# Nanobody replacements at the surface of a bacterial DUF4325 protein

The target was a bacterial DUF4325 domain-containing protein.

Target sequence: MNRINIATDFSRTPGARFVDDGPFSGEEFRLSILVPLFRDENDNSKIVIDLDGCAGFPTSFLEEAFGGIARDYGAKRCLDRFIFKSSEDPLLVEEITQYIKDAR

Starting nanobody, numbered sequentially along the chain: QVQLVESGGGLVQPGRSLRLSCAASGYTVSDYAIAWYRQAPGKQRELVASIFVFGRTNYADSVKGRFTISRDNGKNTVYLQMNSLKPEDTAVYYCNVIGFEYWGQGTQVTVSS

In silico complex, binder last:
């Protein structure tokens, strides 16, 4: 089972939406970490996303990363594959799930 | 299918340097976030250094200023330059795509007087 802890694998302080806005952006996370996991369209294995350990998440980061991957690879596939762990802030799971569902 | 092969480890004295190589086959290294990890006996594997698709690098606090991760797209290889080695750096070193489950055999680095 693929597992990503954003705090340890990427940044404890996730940044803004785009690479051009600053370091550790949602775009950087999406293209560097999420896209490789979705590139094989026959791979539907689960992906654990551990959100604990970060100092917080800008809404623009979360929407670019998770809304963005859903726009490119499909909301249903993302919802089927992602398992979110957010003990520190359980409401993040609902927020991210909504970004995925709203992706067009 | 995806294959990463680590090499370049060895036995060295404290203060010396080594360069580890992570050669990829089956995919292009510049399309992935690649990291070096290490695992000492009885300890959990820890992330040491990473390089993201756009070239940003990140380091564990214990190696900042001593280790440098780099990527050579022409050779499809990621490197870890390890300077000022300490006994605490003794471990098996692995490279992997961030988030992937598969691990190679690794390469042993031993720093001892």
């Amino acid at each position: 089972m693929n597992r990503i802890n954003i705090a340890t694998d990427f940044s404890r302080t996730p940044g803004a939406r785009f690479v051009d806005d600053g370091p550790f952006s949602g775009e950087e996370f999406r293209l560097s970490i999420l896209v490789p996991l979705f590139r094989d369209e026959n791979d539907n294995s689960k992906i654990v996303i551990d959100l604990d350990g970060c100092a917080g998440f800008p809404t623009s980061f979360l929407e670019e990363a998770f809304g963005g991957i859903a726009r490119d690879y499909g909301a249903k596939r993302c919802l089927d594959r992602f398992i979110f762990k957010s003990s520190e802030d359980p409401l993040l799971v609902e927020e991210i799930t909504q970004y995925i569902k709203d992706a067009r | 299918q995806v294959q990463l092969v680590e090499s370049g480890g060895g036995l060295v004295q404290p203060g010396r340097s080594l360069r580890l190589s992570c050669a990829a086959s089956g995919y292009t290294v510049s399309d992935y976030a690649i990291a070096w990890y290490r695992q000492a006996p009885g300890k959990q594997r820890e992330l040491v250094a990473s390089i993201f698709v756009f070239g940003r690098t990140n380091y564990a606090d214990s190696v900042k200023g001593r280790f440098t991760i780099s990527r050579d797209n022409g050779k499809n290889t990621v490197y870890l330059q390890m300077n000022s080695l300490k006994p605490e750096d003794t471990a098996v070193y692995y490279c992997n795509v961030i988030g992937f489950e598969y691990w190679g055999q690794g390469t042993q680095v031993t720093v001892s007087s």

All structures and binding effects described here came from computation, not from measurement.

## CDR3 and its CDR2 neighbors

Scored E101Y. Predicted verdict: a loss against the starting design, which stayed in place. The binder's Glu101 had hydrogen-bonded to the backbone of target Met1 and Asn2. Tyrosine still lay against Met1 but made neither bond, and a new backbone bond from binder Gly99 to Asn2 apparently did not compensate. A carboxylate probably suited this exposed chain end better than a ring.

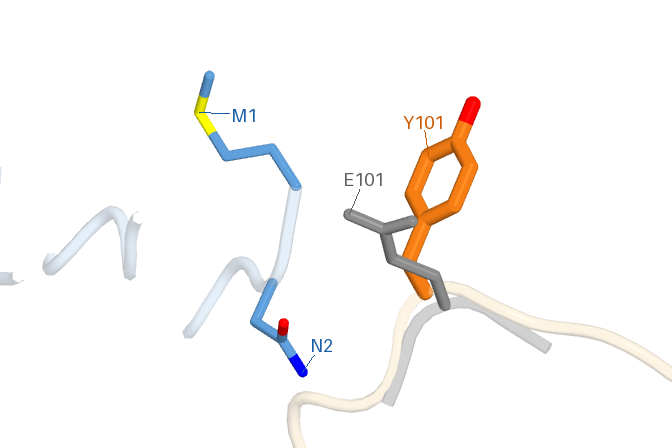
E101Y beside target Met1 and Asn2, with the old side chain in gray, the new one in orange and target residues in blue. Throughout, dashed lines are the polar contacts of just the one model drawn; some don't hold up in repeat predictions, and the text doesn't count them.

The predicted binding outcome for V53A+R56K+I98V, compared with the best design so far, was a large loss. Binder Val53 had rested on target Ser32, Arg56 had formed a salt bridge with target Glu28, and Ile98 had covered target Asp9 and Ile33. All three side chains became shorter, and the mutant could not be placed reliably on the target. No single replacement could be blamed.

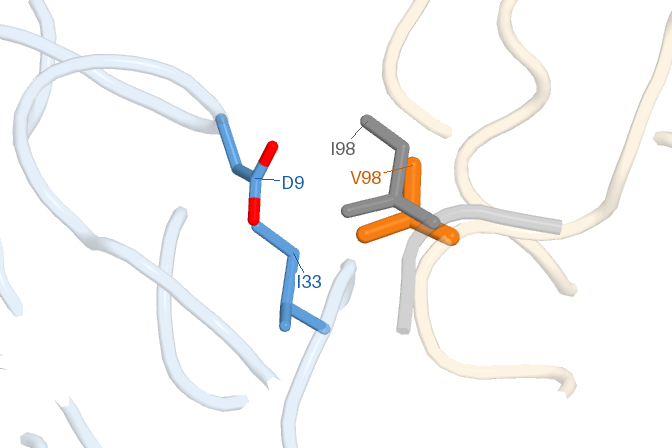
I98V near target Asp9 and Ile33, with the mutant laid onto the earlier design's pose.

The modelled affinity of G99W trailed that of the best design so far by a wide margin. Binder Gly99 had only grazed target Asn2, Arg3, Ile4 and Leu37. With tryptophan there, no trustworthy complex emerged, suggesting that the gap beside this CDR3 residue had no room for a large ring.

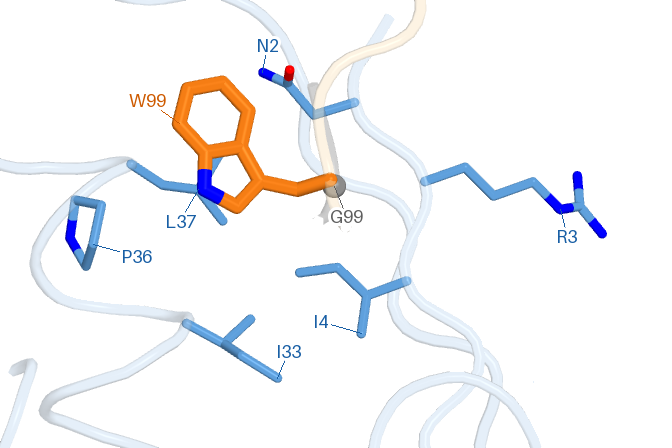
G99W among target Asn2, Arg3, Ile4, Ile33, Pro36 and Leu37.

## Contacts across the three loops

Change: D31A+N58I+E101D. Predicted effect on the binder's hold: tighter, making this the best design so far. In CDR1, Asp31 had hardly reached target Pro36 and Arg39, whereas Ala31 hydrogen-bonded to Arg39 through its backbone. In CDR2, Asn58 had just brushed target Phe10, while Ile58 settled against target Phe24, a natural hydrophobic pairing. Asp101 kept hydrogen bonds to target Met1 and Asn2, the latter now through its own backbone.

Elsewhere, binder Gly99 gained a main-chain bond with target Arg3, and binder Phe52 met target Glu28. The credit belonged to the three replacements together.

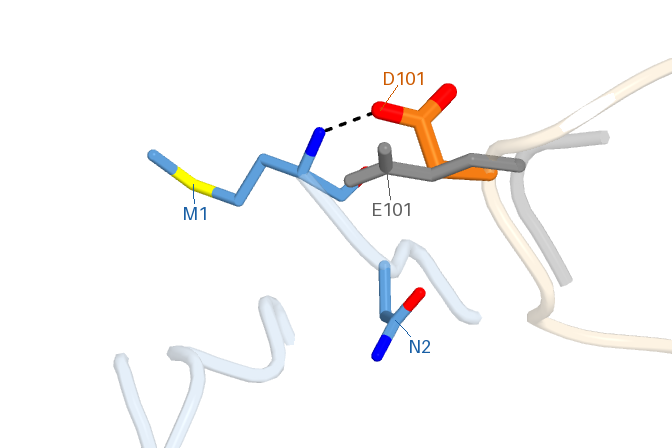
E101D beside target Met1 and Asn2.

Scored F54Y. Predicted verdict: a loss, so phenylalanine stayed. Both rings at this CDR2 position lay against target Val19, Glu28 and Leu31, so the contacts did not explain the difference. Possibly the added hydroxyl was costly to bury in a partly hydrophobic site.

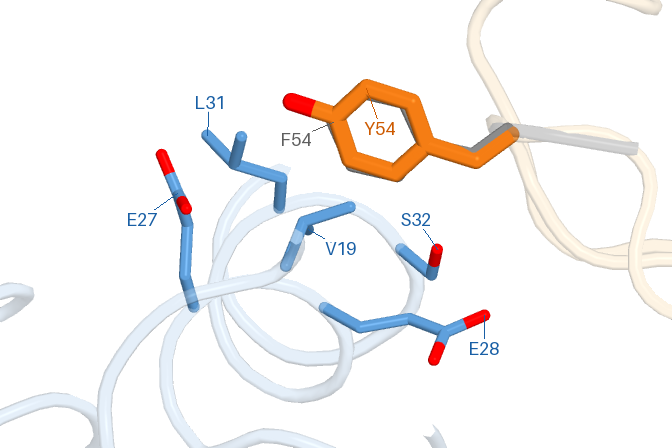
F54Y with target Val19, Glu27, Glu28, Leu31 and Ser32.

For F100R, the computed binding outcome was a gain over the best design so far, and the replacement was carried forward. Phe100 in CDR3 had leaned on target Pro36 and Leu37, while arginine made only glancing contact with target Asn2 and Leu37. The contacts offered no reason for the improvement, though they implied that the aromatic packing was dispensable.

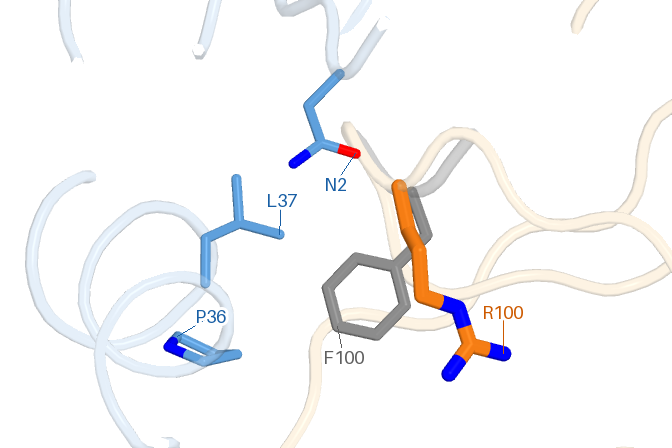
F100R near target Asn2, Pro36 and Leu37.

## CDR1 and CDR2 along the target helix

The predicted affinity conferred by A33P fell far below that of the best design so far. Binder Ala33 had shared a main-chain hydrogen bond with target Ser32. Proline, which has no amide hydrogen to donate, touched target Ser32, Ile33 and Pro36 but lost that bond.

The binder also lost the bonds from Val53 to target Ser32 and from Asp101 to target Asn2, along with the contact between its Phe52 and target Phe24. The rigid ring seemed to have disturbed how all the loops sat.

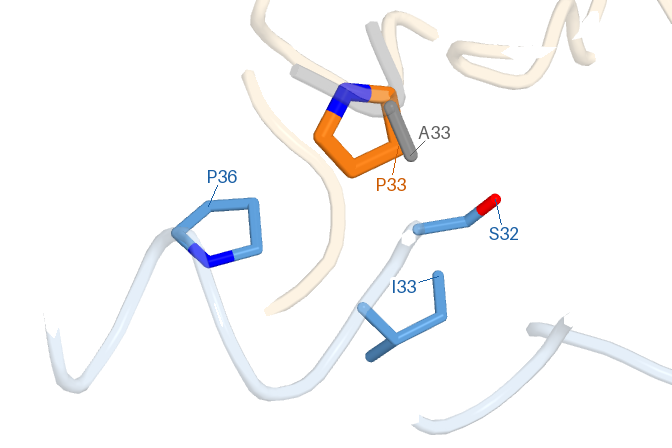
A33P against target Ser32, Ile33 and Pro36.

Change: A31R. Expected effect on the hold: looser, and alanine was retained. The backbone bond from binder Ala31 to target Arg39 disappeared, and the new arginine lay against Arg39 instead. Repulsion between the two positive charges plausibly outweighed that packing.

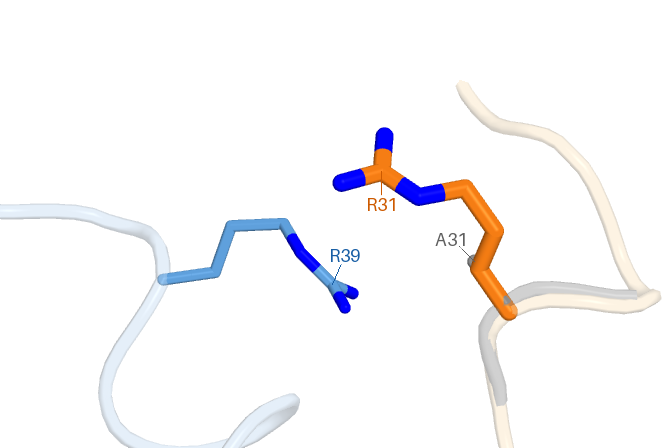
A31R next to target Arg39.

Scored R56F. Predicted verdict: a large loss. Arg56 in CDR2 had stretched along target Pro23 and Phe24 and paired its charge with Glu28. Phenylalanine could offer packing but no salt bridge, and the mutant had no dependable binding pose. The site appeared to need more than a hydrophobic surface.

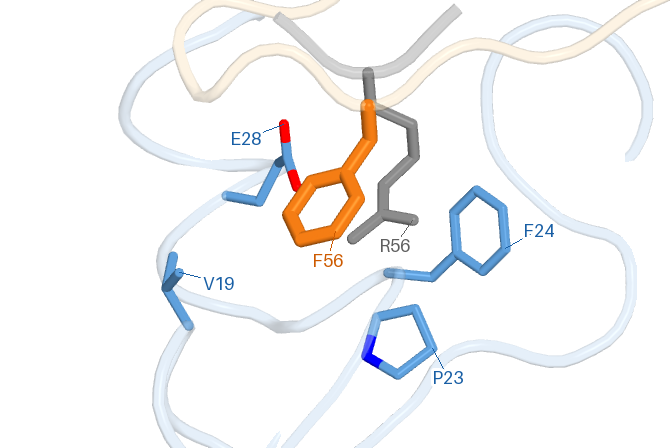
R56F with target Val19, Pro23, Phe24 and Glu28.

## CDR3 at the target's first strand

Against the best design so far, the modelled binding outcome for G99K was a heavy loss. Binder Gly99 had by now been bonded backbone to backbone with target Arg3, and lysine left the placement of the nanobody uncertain. As with tryptophan, a side chain probably obstructed this close approach, or the loop needed a shape that glycine adopts most easily.

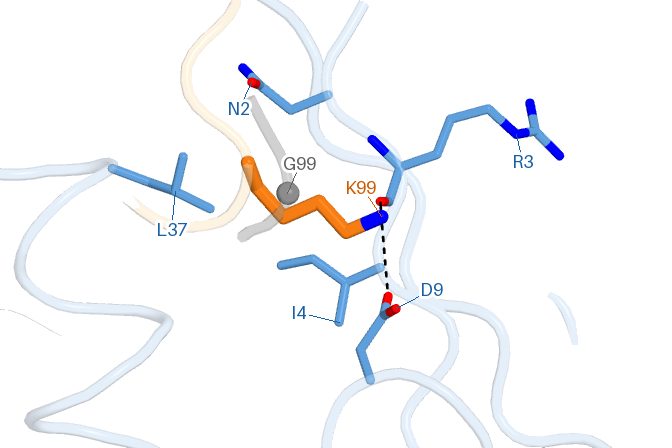
G99K among target Asn2, Arg3, Ile4, Asp9 and Leu37.

The computed affinity of G99V+R100T+D101I lagged far behind that of the best design so far, and no credible complex was obtained. This mutant put branched side chains in place of the binder's glycine at target Arg3, its lightly engaged arginine, and its aspartate bonded to target Met1 and Asn2. The result fitted the other Gly99 replacements, but the three effects could not be separated.

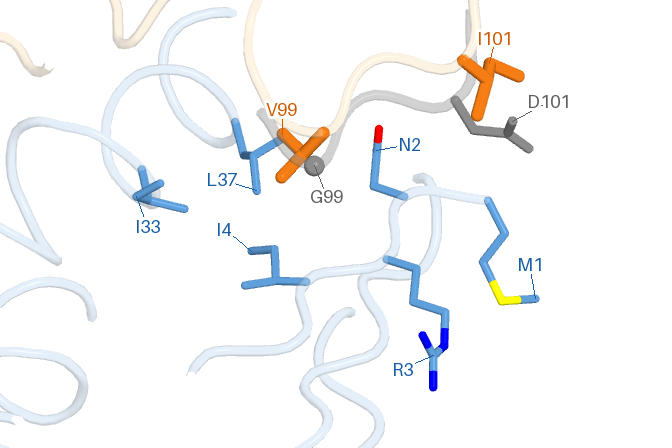
G99V+D101I near target Met1, Asn2, Arg3, Ile4, Ile33 and Leu37.

## Around target Phe24 and Ser32

Change: I58F. Predicted effect on the hold: much looser. Binder Ile58 had sat against target Phe24, but phenylalanine left that partner and only skimmed target Thr8. Binder Phe52 lost its own contact with Phe24 too, suggesting that the larger ring disrupted a closely fitted hydrophobic cluster.

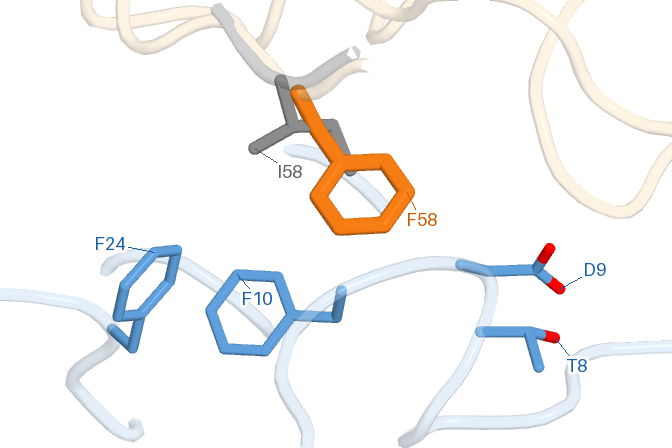
I58F with target Thr8, Asp9, Phe10 and Phe24.

Scored R56N. Predicted verdict: a large loss. Asparagine still touched target Phe24 but gave up Pro23, Glu28 and the salt bridge. In CDR1, binder Tyr32 gained a hydrogen bond and packing with target Arg39, while Ala31 lost its bond there. Together with R56F, this pointed to a need for both length and positive charge at binder position 56.

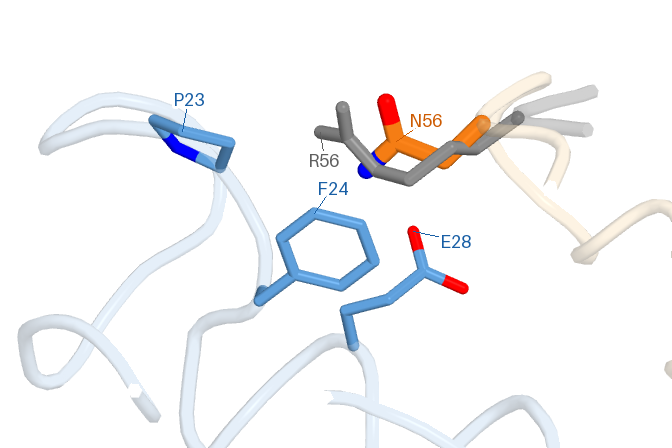
R56N beside target Pro23, Phe24 and Glu28.

The predicted binding outcome for A33G was a gain, and this mutant became the best design so far. Glycine gave up alanine's packing on target Ser32 but preserved the main-chain bond that proline had broken. Binder Tyr32 gained contact with target Arg39, and binder Val53 with target Leu31. Removing the methyl group may have let the loops settle more closely onto the helix.

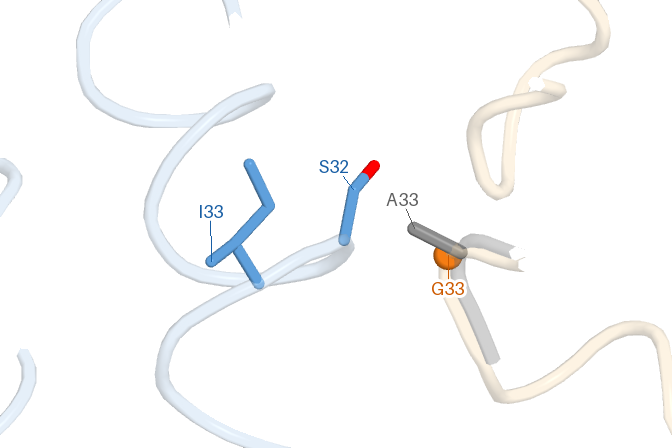
A33G beside target Ser32 and Ile33.

The modelled affinity of I58V roughly equalled that of the best design so far, so isoleucine was kept. Valine still reached target Phe24, and binder Phe52 picked up a contact with target Glu28. Either compact, branched hydrophobic side chain seemed to fit where phenylalanine had not.

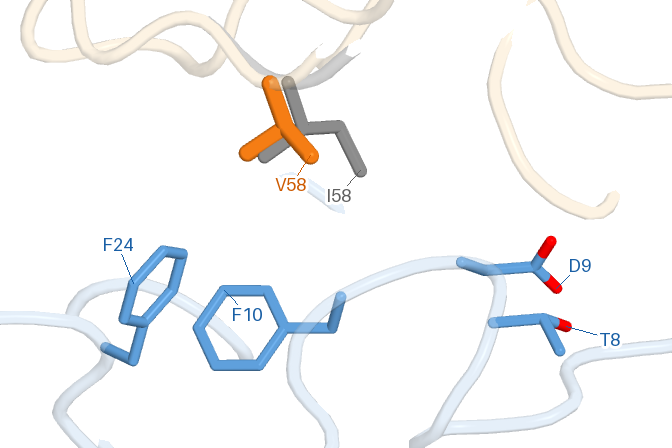
I58V with target Thr8, Asp9, Phe10 and Phe24.

Change: F52S. Computed effect on the hold: far looser. The binder's Phe52 ring had spanned target Phe10, Phe24 and Ser32, whereas serine scarcely reached Glu28 and Ser32. Binder Ile58 gained contact with Phe10, but binder Tyr27 and Tyr32 came off target Arg39, and Val53 came off target Leu31. The ring probably anchored the interface well beyond its own contacts.

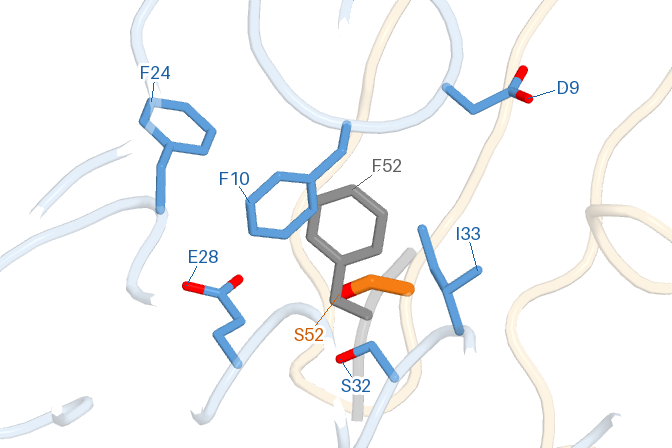
F52S among target Asp9, Phe10, Phe24, Glu28, Ser32 and Ile33.

## The target's amino terminus

Scored D101E. Predicted verdict: about neutral, and aspartate stayed. Like binder Asp101, glutamate bonded to the backbone of target Met1, and it added a side-chain bond and packing with target Asn2. Either acid appeared to serve, which suggested that E101D had contributed little to the earlier gain from D31A+N58I+E101D.

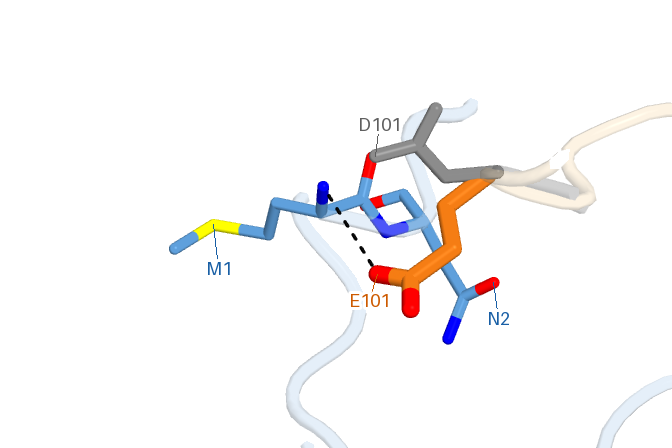
D101E beside target Met1 and Asn2.

## What the predictions favor at this interface

The best design overall carried D31A+A33G+N58I+F100R+E101D. It was predicted to bind far better than the starting nanobody, with a confidently modelled interface.

Final sequence: QVQLVESGGGLVQPGRSLRLSCAASGYTVSAYGIAWYRQAPGKQRELVASIFVFGRTIYADSVKGRFTISRDNGKNTVYLQMNSLKPEDTAVYYCNVIGRDYWGQGTQVTVSS

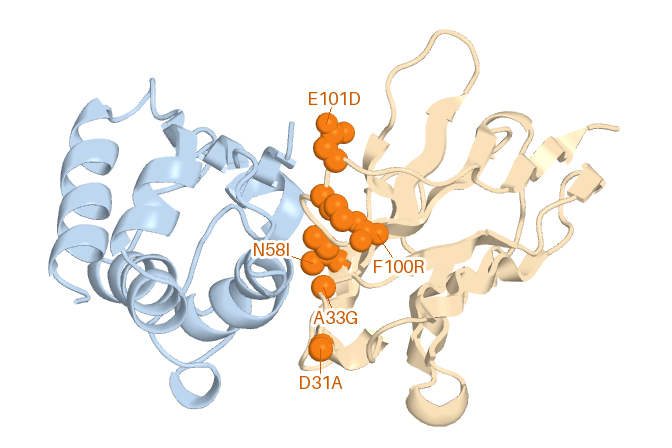
The whole final complex, with the target in pale blue, the binder in pale orange and side chains that differ from the start as orange spheres.

The predictions favored a CDR2 built around hydrophobic packing and a salt bridge. Binder Phe52 covered target Phe10, Phe24 and Ser32, while Phe54 was preferred to tyrosine against target Val19, Glu28 and Leu31. Position 58 suited isoleucine or valine against target Phe24, and position 56 suited arginine opposite target Glu28. Binder Val53 and Ile98 also packed against the target, although neither was tested alone.

In CDR1 and CDR3, the models favored close backbone contact: binder Gly33 with target Ser32, Gly99 with target Arg3, and Ala31 with target Arg39, where binder Tyr27 and Tyr32 also rested. An acid of either length suited binder position 101 at the target's amino terminus. Arginine outperformed phenylalanine at position 100, for reasons that remained unclear.

The computed results argued against bulk at binder position 99, proline at 33, positive charge at 31, and an aromatic ring at 58 or 101. They also warned against giving up the ring at 52 or the long, charged side chain at 56.